Substitutions in a minibinder against Streptomyces MobC

The target is the plasmid mobilization relaxosome protein MobC from Streptomyces.

Target sequence: MNDEEFMQVQARAIALGISVPRTLVEAAIGVPPLTRRERDVLHQELTGLKFLLGNLTNNVNQIARALNSDADVPTRQIRAVLERAAAAAARVEALAEEYRAS

Starting binder sequence: SFFEEALEDVAEKLAAYIIRKIDEKGIDPETAESLKAAVKNIMENAESPLEKMKELLDVLEELQKQ

Co-folded model of the target and the binder:
């Protein structure tokens, strides 16, 4: 390991609050902030959010078309879309906080 | 985000829709002016597209009671 590489490992160790040997072990085995099981759960959660957001975008576009055409749009339908959007946003925030804390 | 931009676009359309419905309903002029002022205040001051939508729906529901 050359001096530049060692300085980079040292900087990472300081940032993570762990030893240089520990930093090298974690880099060598590719230890992410999450376990494999946690990564699989996160992937499933993000996949579900992707589908939810796609469905919400379609609903939002349908509402926009109704509003432009002066068609009556039931307030209940719009509130349902907003409730789902708020839930998706809250889930994104929870995942972001969980990831940051790791 | 792309979703927030889309939701902002819908909020603008919903605000315009409410203004049209106020005019169509022919309600008391002072009440109509108050509801239109509420719509304007929401569009200028709400913190997010989601909050804009929630507050605009409250105005629409108030209009429907008139």
């Amino acid at each position: 390991m050359n001096d530049e590489e060692f300085m980079q490992v040292q900087a990472r160790a300081i940032a993570l609050g762990i030893s240089v040997p520990r930093t090298l072990v974690e880099a060598a085995i590719g230890v992410p902030p999450l376990t494999r099981r946690e990564r699989d759960v996160l992937h499933q959660e993000l996949t579900g959010l992707k589908f939810l957001l796609g469905n919400l975008t379609n609903n939002v576009n349908q509402i926009a078309r109704a509003l432009n055409s002066d068609a009556d749009v039931p307030t209940r339908q719009i509130r349902a879309v907003l409730e789902r959007a708020a839930a998706a946003a809250a889930r994104v925030e929870a995942l972001a906080e969980e990831y940051r804390a790791s | 985000s792309f979703f927030e931009e889309a939701l902002e676009d819908v909020a603008e359309k919903l605000a315009a829709y409410i203004i049209r419905k106020i005019d169509e309903k022919g309600i008391d002029p002072e009440t109509a002016e108050s509801l239109k002022a509420a719509v304007k205040n929401i569009m200028e001051n709400a913190e997010s597209p989601l909050e804009k939508m929630k507050e605009l729906l409250d105005v629409l529901e108030e209009l429907q009671k008139q």

All structures and binding outcomes described here are computed predictions, and none has been measured.

Variant 1. Glu24Asp shortens a helix 1 acid lying near target Asp70, and Asp58Ala removes a helix 3 salt bridge to target Arg79. Should both be made, predicted recognition of the target will improve greatly. Neither new residue keeps a steady contact, while binder Leu7 now reaches target Val60 and Ala85. Reduced repulsion from Asp70 may help, although neither substitution is isolated. Both are carried forward.

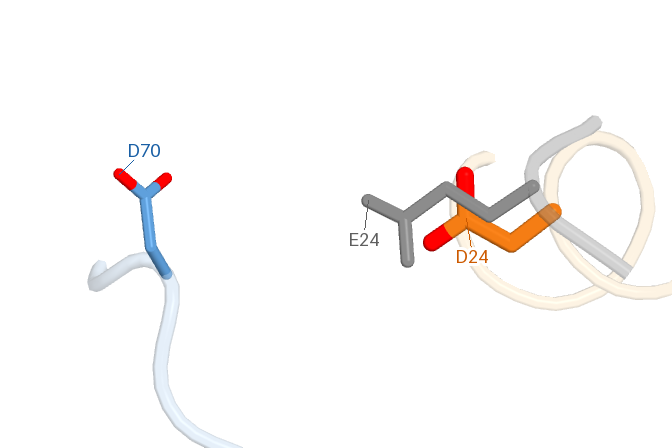
Glu24Asp and target Asp70, with the old side chain gray, the new one orange and the target blue. These views use one predicted model apiece and draw its polar contacts as dashes; the text goes by what most predictions agree on, which may be fewer bonds.

Variant 2. Val10Leu enlarges a helix 1 residue touching target Val60, Ile63 and Ala64. In helix 3, Leu57Phe replaces a contact with target Ile78, Arg79 and Leu82, and Leu60Tyr one with Thr75. The variant is predicted to perform on par with the running best. Leu10 keeps the same partners, Phe57 adds target Thr75, and Tyr60 only grazes it. The extra bulk appears tolerated but is not retained.

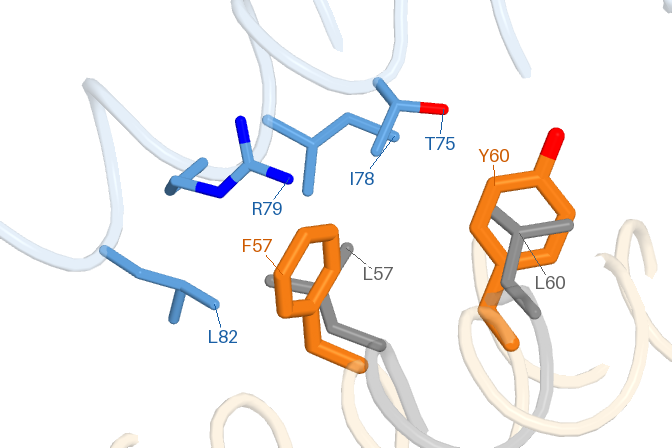
Leu57Phe and Leu60Tyr with target Thr75, Ile78, Arg79 and Leu82.

Variant 3. Met53Ala truncates a helix 3 residue resting on target Leu82, and Leu57Phe again alters the contact with Ile78, Arg79 and Leu82. If these are made, the binder is expected to bind much worse. Ala53 scarcely reaches Leu82, and several hydrophobic contacts from helix 1 disappear. Since Phe57 is tolerated in variant 2, losing methionine's long nonpolar chain is the likelier cause. Both are discarded.

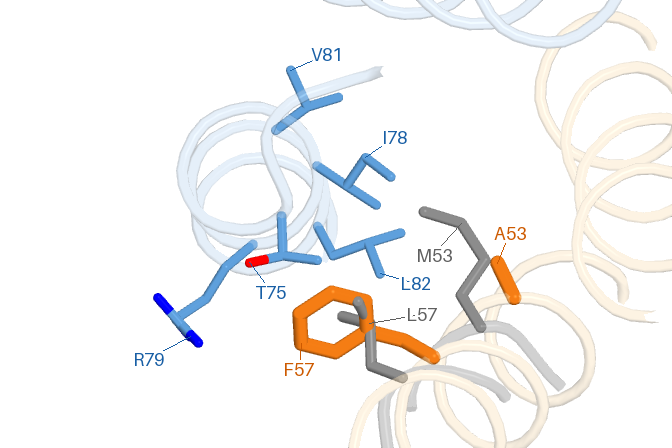
Leu57Phe and Met53Ala with target Thr75, Ile78, Arg79, Val81 and Leu82.

Variant 4. Asp9Asn neutralizes a residue grazing target Ala64, Val10Leu revisits the Val60 patch, and Tyr17Lys replaces a ring that touches target Leu67 and Val73 and hydrogen-bonds to the Val73 backbone. Should these be made, predicted recognition will continue essentially unaltered. Asn9 stays peripheral, and Leu10 adds target Leu67. Lys17 hydrogen-bonds to the target backbone at Leu67, Ser69 and Ala71, which may compensate for the ring. The running best stands.

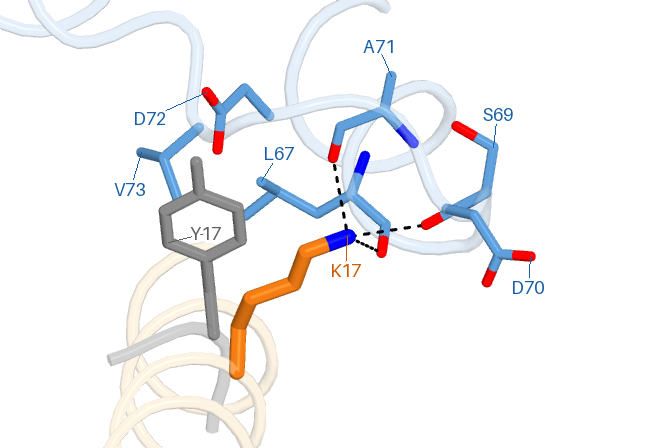
Tyr17Lys with target Leu67 and residues Ser69 to Val73.

Variant 5. Phe2Pro replaces a residue without steady contacts, Phe3Leu shrinks one touching target Leu53, Leu56 and Ala85, and Val10Leu enlarges the contact with Val60, Ile63 and Ala64. The variant is predicted to outperform the running best. Pro2 meets target Gly17, Leu3 lies against Leu56 and Thr57, and Leu10 keeps valine's partners. Because Leu10 appears in two neutral variants, a better fit at the start of helix 1 is the more plausible explanation. All three are carried forward.

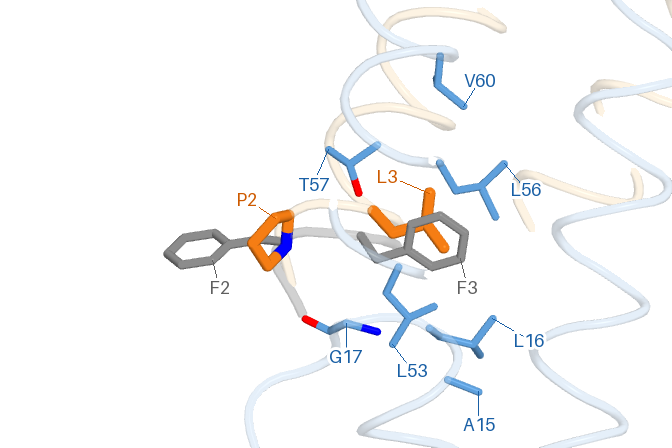
Phe3Leu and Phe2Pro with target Gly17, Leu53, Leu56, Thr57 and Val60.

Variant 6. Ser1His replaces the terminal residue, which hydrogen-bonds to the target Gly17 backbone. Leu50Phe enlarges a helix 3 residue skimming target Leu82 and Ala85, and Leu57Ala truncates the contact with Ile78, Arg79 and Leu82. If these are made, modelled binding will be worse. His1 touches target Arg12 instead, Phe50 engages Leu82 and Ala85, and Ala57 makes only faint contacts. Lost packing at binder position 57 and the missing hydrogen bond may outweigh the added ring. None is kept.

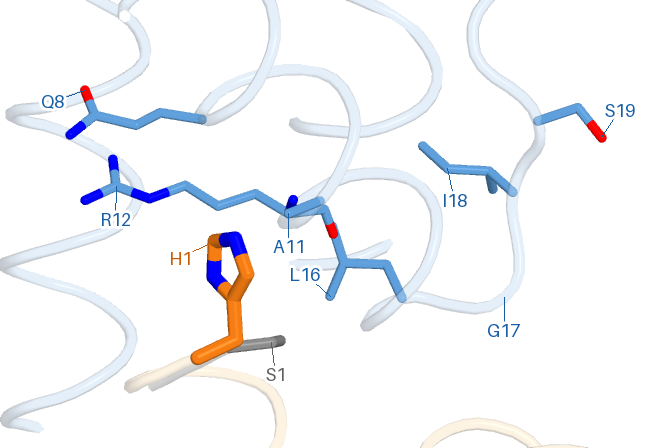
Ser1His with target Arg12, Gly17 and neighboring residues.

Variant 7. Tyr17Asn replaces a ring touching target Leu67 and hydrogen-bonding to Asp72. Arg20Gln neutralizes a helix 1 residue bonded to target Asp70 and the Leu67 backbone, and Glu61Asp shortens a helix 3 acid contacting Thr75 and Arg79. Should these be made, predicted recognition will deteriorate. Asn17 retains Leu67, but Gln20 and Asp61 have no steady partners. Losing salt bridges from both helices probably contributes, and the variant is set aside.

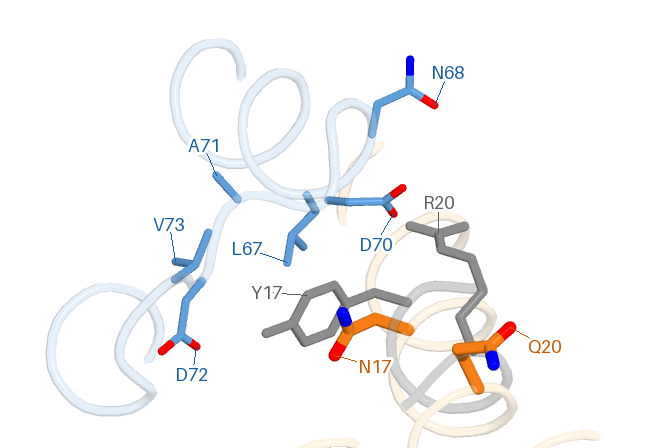
Tyr17Asn and Arg20Gln with target Leu67, Asp70 and Asp72.

Variant 8. Three substitutions alter helix 1: Leu3Tyr against target Leu56 and Thr57, Lys13Arg against Ala64 and Asn68, and Leu14Val against Leu67. The variant is predicted to perform far worse than the running best. Tyr3 touches target Leu53 and Leu56, Arg13 hydrogen-bonds to Asn68, and Val14 hardly reaches Leu67. Binder Ala6 and Leu7 both lose target Val60, suggesting that a bulkier residue 3 and a shorter residue 14 may unseat the helix. None is kept.

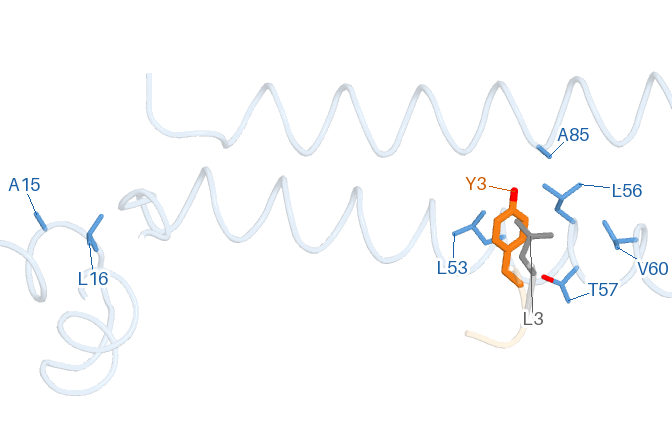
Leu3Tyr with target Leu53, Leu56, Thr57, Val60 and Ala85.

Variant 9. Leu3Ile changes the branching of a residue touching target Leu56 and Thr57, and Glu4Asp shortens one without steady contacts. If both are made, the binder is expected to bind worse. Ile3 keeps the same partners and Asp4 gains none, so their contacts do not explain the decline. Both residues generally favor helices less than those they replace, which may matter. The running best stands.

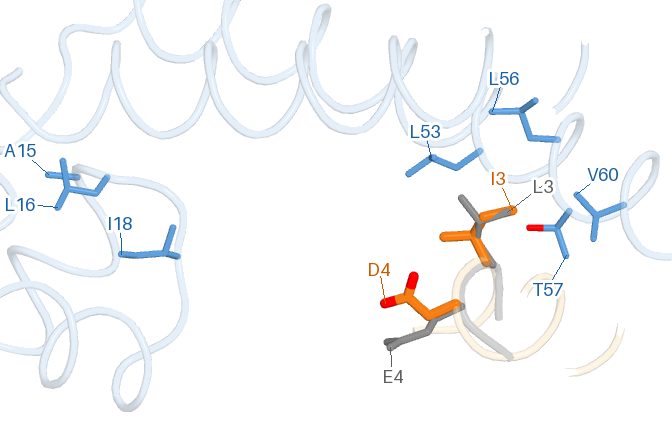
Leu3Ile and Glu4Asp with target Leu16, Leu56, Thr57 and Val60.

Variant 10. Lys21Glu reverses a helix 1 charge paired with target Asp72, and Met53Trp enlarges the residue on target Leu82. Should both be made, predicted recognition will deteriorate sharply. The complex cannot be modelled reliably, so new contacts are unknown. Repulsion from the target's acidic loop and crowding by tryptophan are both possible causes. Neither substitution is retained.

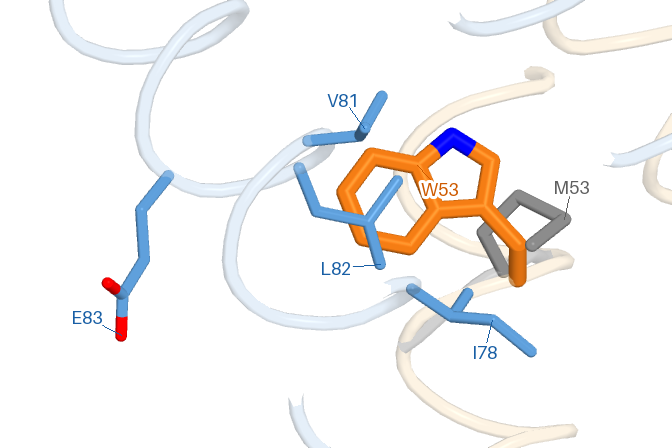
Met53Trp with target Ile78, Val81, Leu82 and Glu83, the variant superimposed on the earlier design's pose.

Variant 11. Tyr17Ala removes the ring contacting target Leu67 and Asp72, Leu60Val shortens a residue grazing Thr75, and Glu61Asp shortens the partner of Thr75 and Arg79. The variant is predicted to fall far below the running best. The binder adopts a different pose, with Ala17 on target Ala64, Val60 on target Val73 and Thr75, and Asp61 bonded to Thr75 and Arg79. The shift suggests that a substantial side chain at position 17 helps set the binder's register. The variant is discarded.

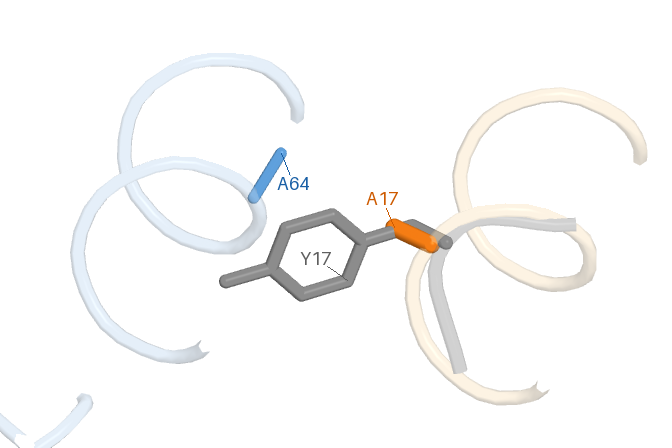
Tyr17Ala with target Ala64, the old binder superimposed on the new pose.

Variant 12. Tyr17Lys replaces the contact with target Leu67 and Asp72, Lys21Glu reverses the charge facing Asp72, and Glu61Trp removes the acid paired with Arg79. If these are made, modelled binding will be much worse. Lys17 still touches Leu67, but Glu21 and Trp61 find no steady partners. Since Lys17 is tolerated in variant 4, the two broken salt bridges are the likelier causes. None is kept.

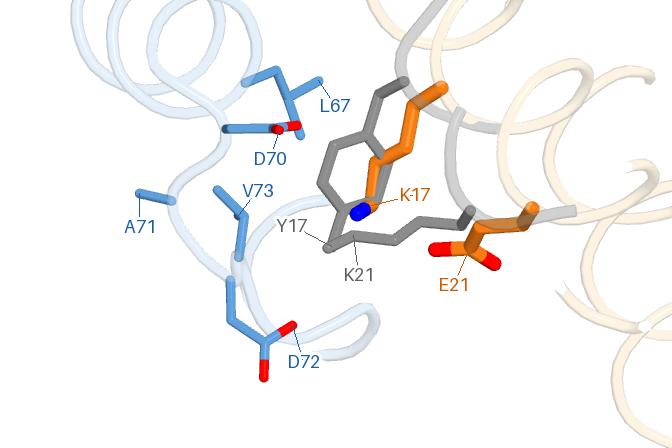
Tyr17Lys and Lys21Glu with target Leu67 and residues Asp70 to Val73.

Variant 13. Glu4Trp replaces a residue without steady contacts, and Leu50Trp one skimming target Leu82 and Ala85. Should both be made, predicted recognition will remain about the same. Trp4 brushes target Leu16 and Gly17, while Trp50 covers Ala85 and Ala86. These small alanines appear to leave room for a ring, but binder Leu57 loses target Leu82, perhaps offsetting any benefit. The running best stands.

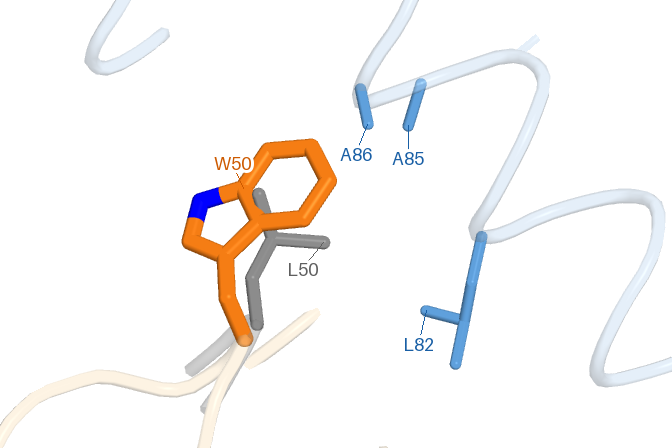
Leu50Trp with target Leu82, Ala85 and Ala86.

Variant 14. Three substitutions alter lightly engaged helix 3 residues: Leu50Tyr near target Leu82 and Ala85, Lys54Arg near Leu82, and Leu60Tyr near Thr75. The variant is predicted to perform better than the running best. Tyr50 covers target Ala85 and Ala86, Tyr60 rests on Thr75, and Arg54 remains peripheral. The two rings may jointly extend the interface, since a ring at either position brings no net gain in variants 2, 6 and 13. No substitution is isolated, and all three are carried forward.

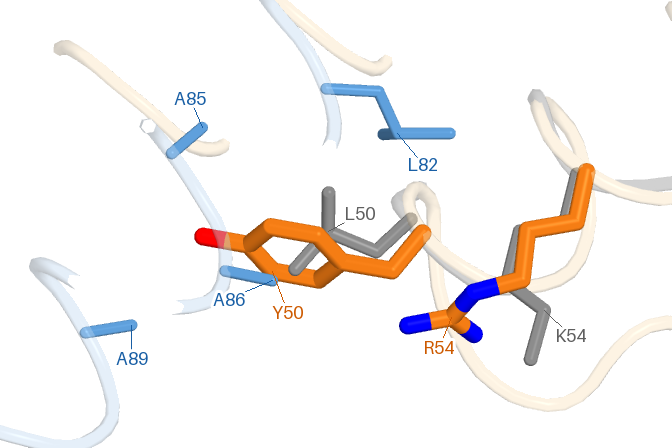
Leu50Tyr and Lys54Arg with target Leu82, Ala85, Ala86 and Ala89.

Variant 15. Tyr50Phe removes the hydroxyl from the ring on target Ala85 and Ala86, and Ala58Asp restores the original acid at a position now lacking contacts. If both are made, the binder is expected to bind worse. Phe50 loses Ala86, while Asp58 regains its salt bridge to target Arg79. As in variant 1, the design without this bridge fares better, although reduced coverage by Phe50 could also be responsible. Neither is kept.

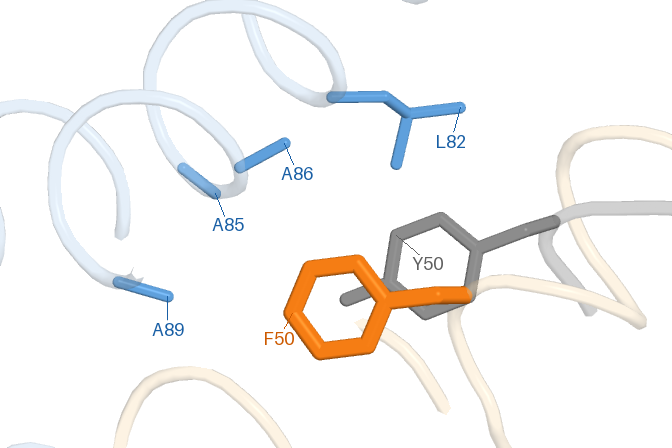
Tyr50Phe with target Leu82, Ala85, Ala86 and Ala89.

Variant 16. Lys13Arg alters the contact with target Ala64 and Asn68, and Glu61Asp shortens the partner of target Arg79. Should both be made, predicted recognition will deteriorate. Arg13 hydrogen-bonds to the Ala64 backbone but leaves Asn68, and Asp61 keeps the salt bridge. Binder Leu3 loses target Ala85 and Tyr50 loses Ala86, so these conservative changes may slightly displace the binder. Neither is retained.

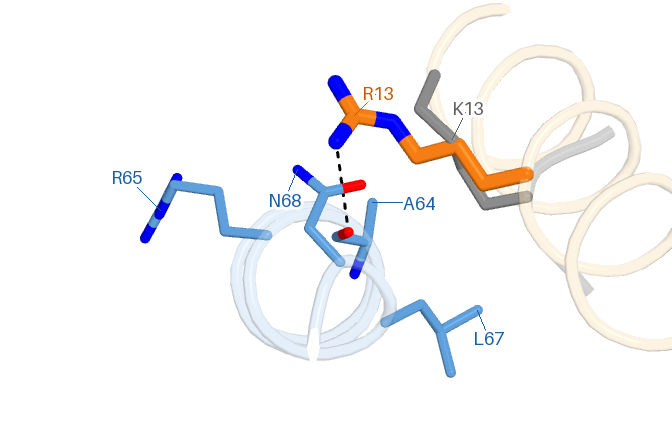
Lys13Arg with target Ala64, Arg65, Leu67 and Asn68.

The best design overall is variant 14, which combines the substitutions of variants 1, 5 and 14. It has a confidently modelled interface and is predicted to bind far better than the starting design.

Final binder sequence: SPLEEALEDLAEKLAAYIIRKIDDKGIDPETAESLKAAVKNIMENAESPYEKMRELLAVYEELQKQ

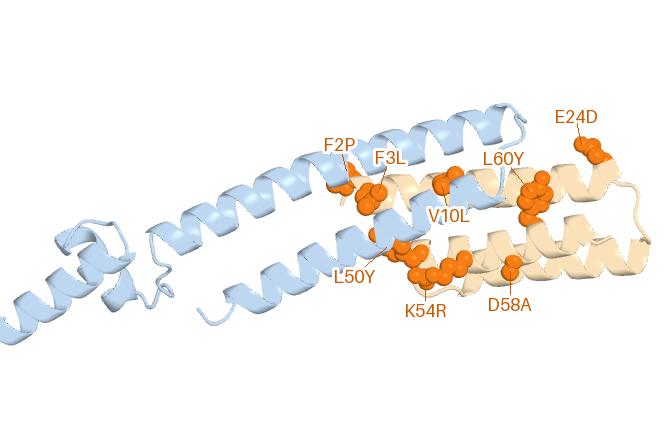
The final complex, with the target pale blue, the binder pale orange and side chains differing from the start as orange spheres.

The predictions favor a nonpolar face on binder helix 1, with Leu3, Ala6, Leu7, Leu10 and Leu14 covering target Leu56, Val60, Ile63, Ala64 and Leu67, and Lys13 alongside at Asn68. Near the target's acidic loop, they favor a large hydrogen-bonding residue at binder position 17 and arginine at 20 to pair with target Asp70. On helix 3, they favor Met53 and Leu57 against target Leu82 and Ile78, tyrosines at 50 and 60 over target Ala85, Ala86 and Thr75, and Glu61 opposite target Arg79.

Changes to avoid in the binder are alanine at 17, 53 or 57, tyrosine or isoleucine at 3, arginine at 13, valine at 14, glutamate at 21, tryptophan at 53, aspartate at 58, and replacement of Arg20 or Glu61. Each appears only in designs predicted to be weaker, but always alongside other changes, so its individual effect remains an inference.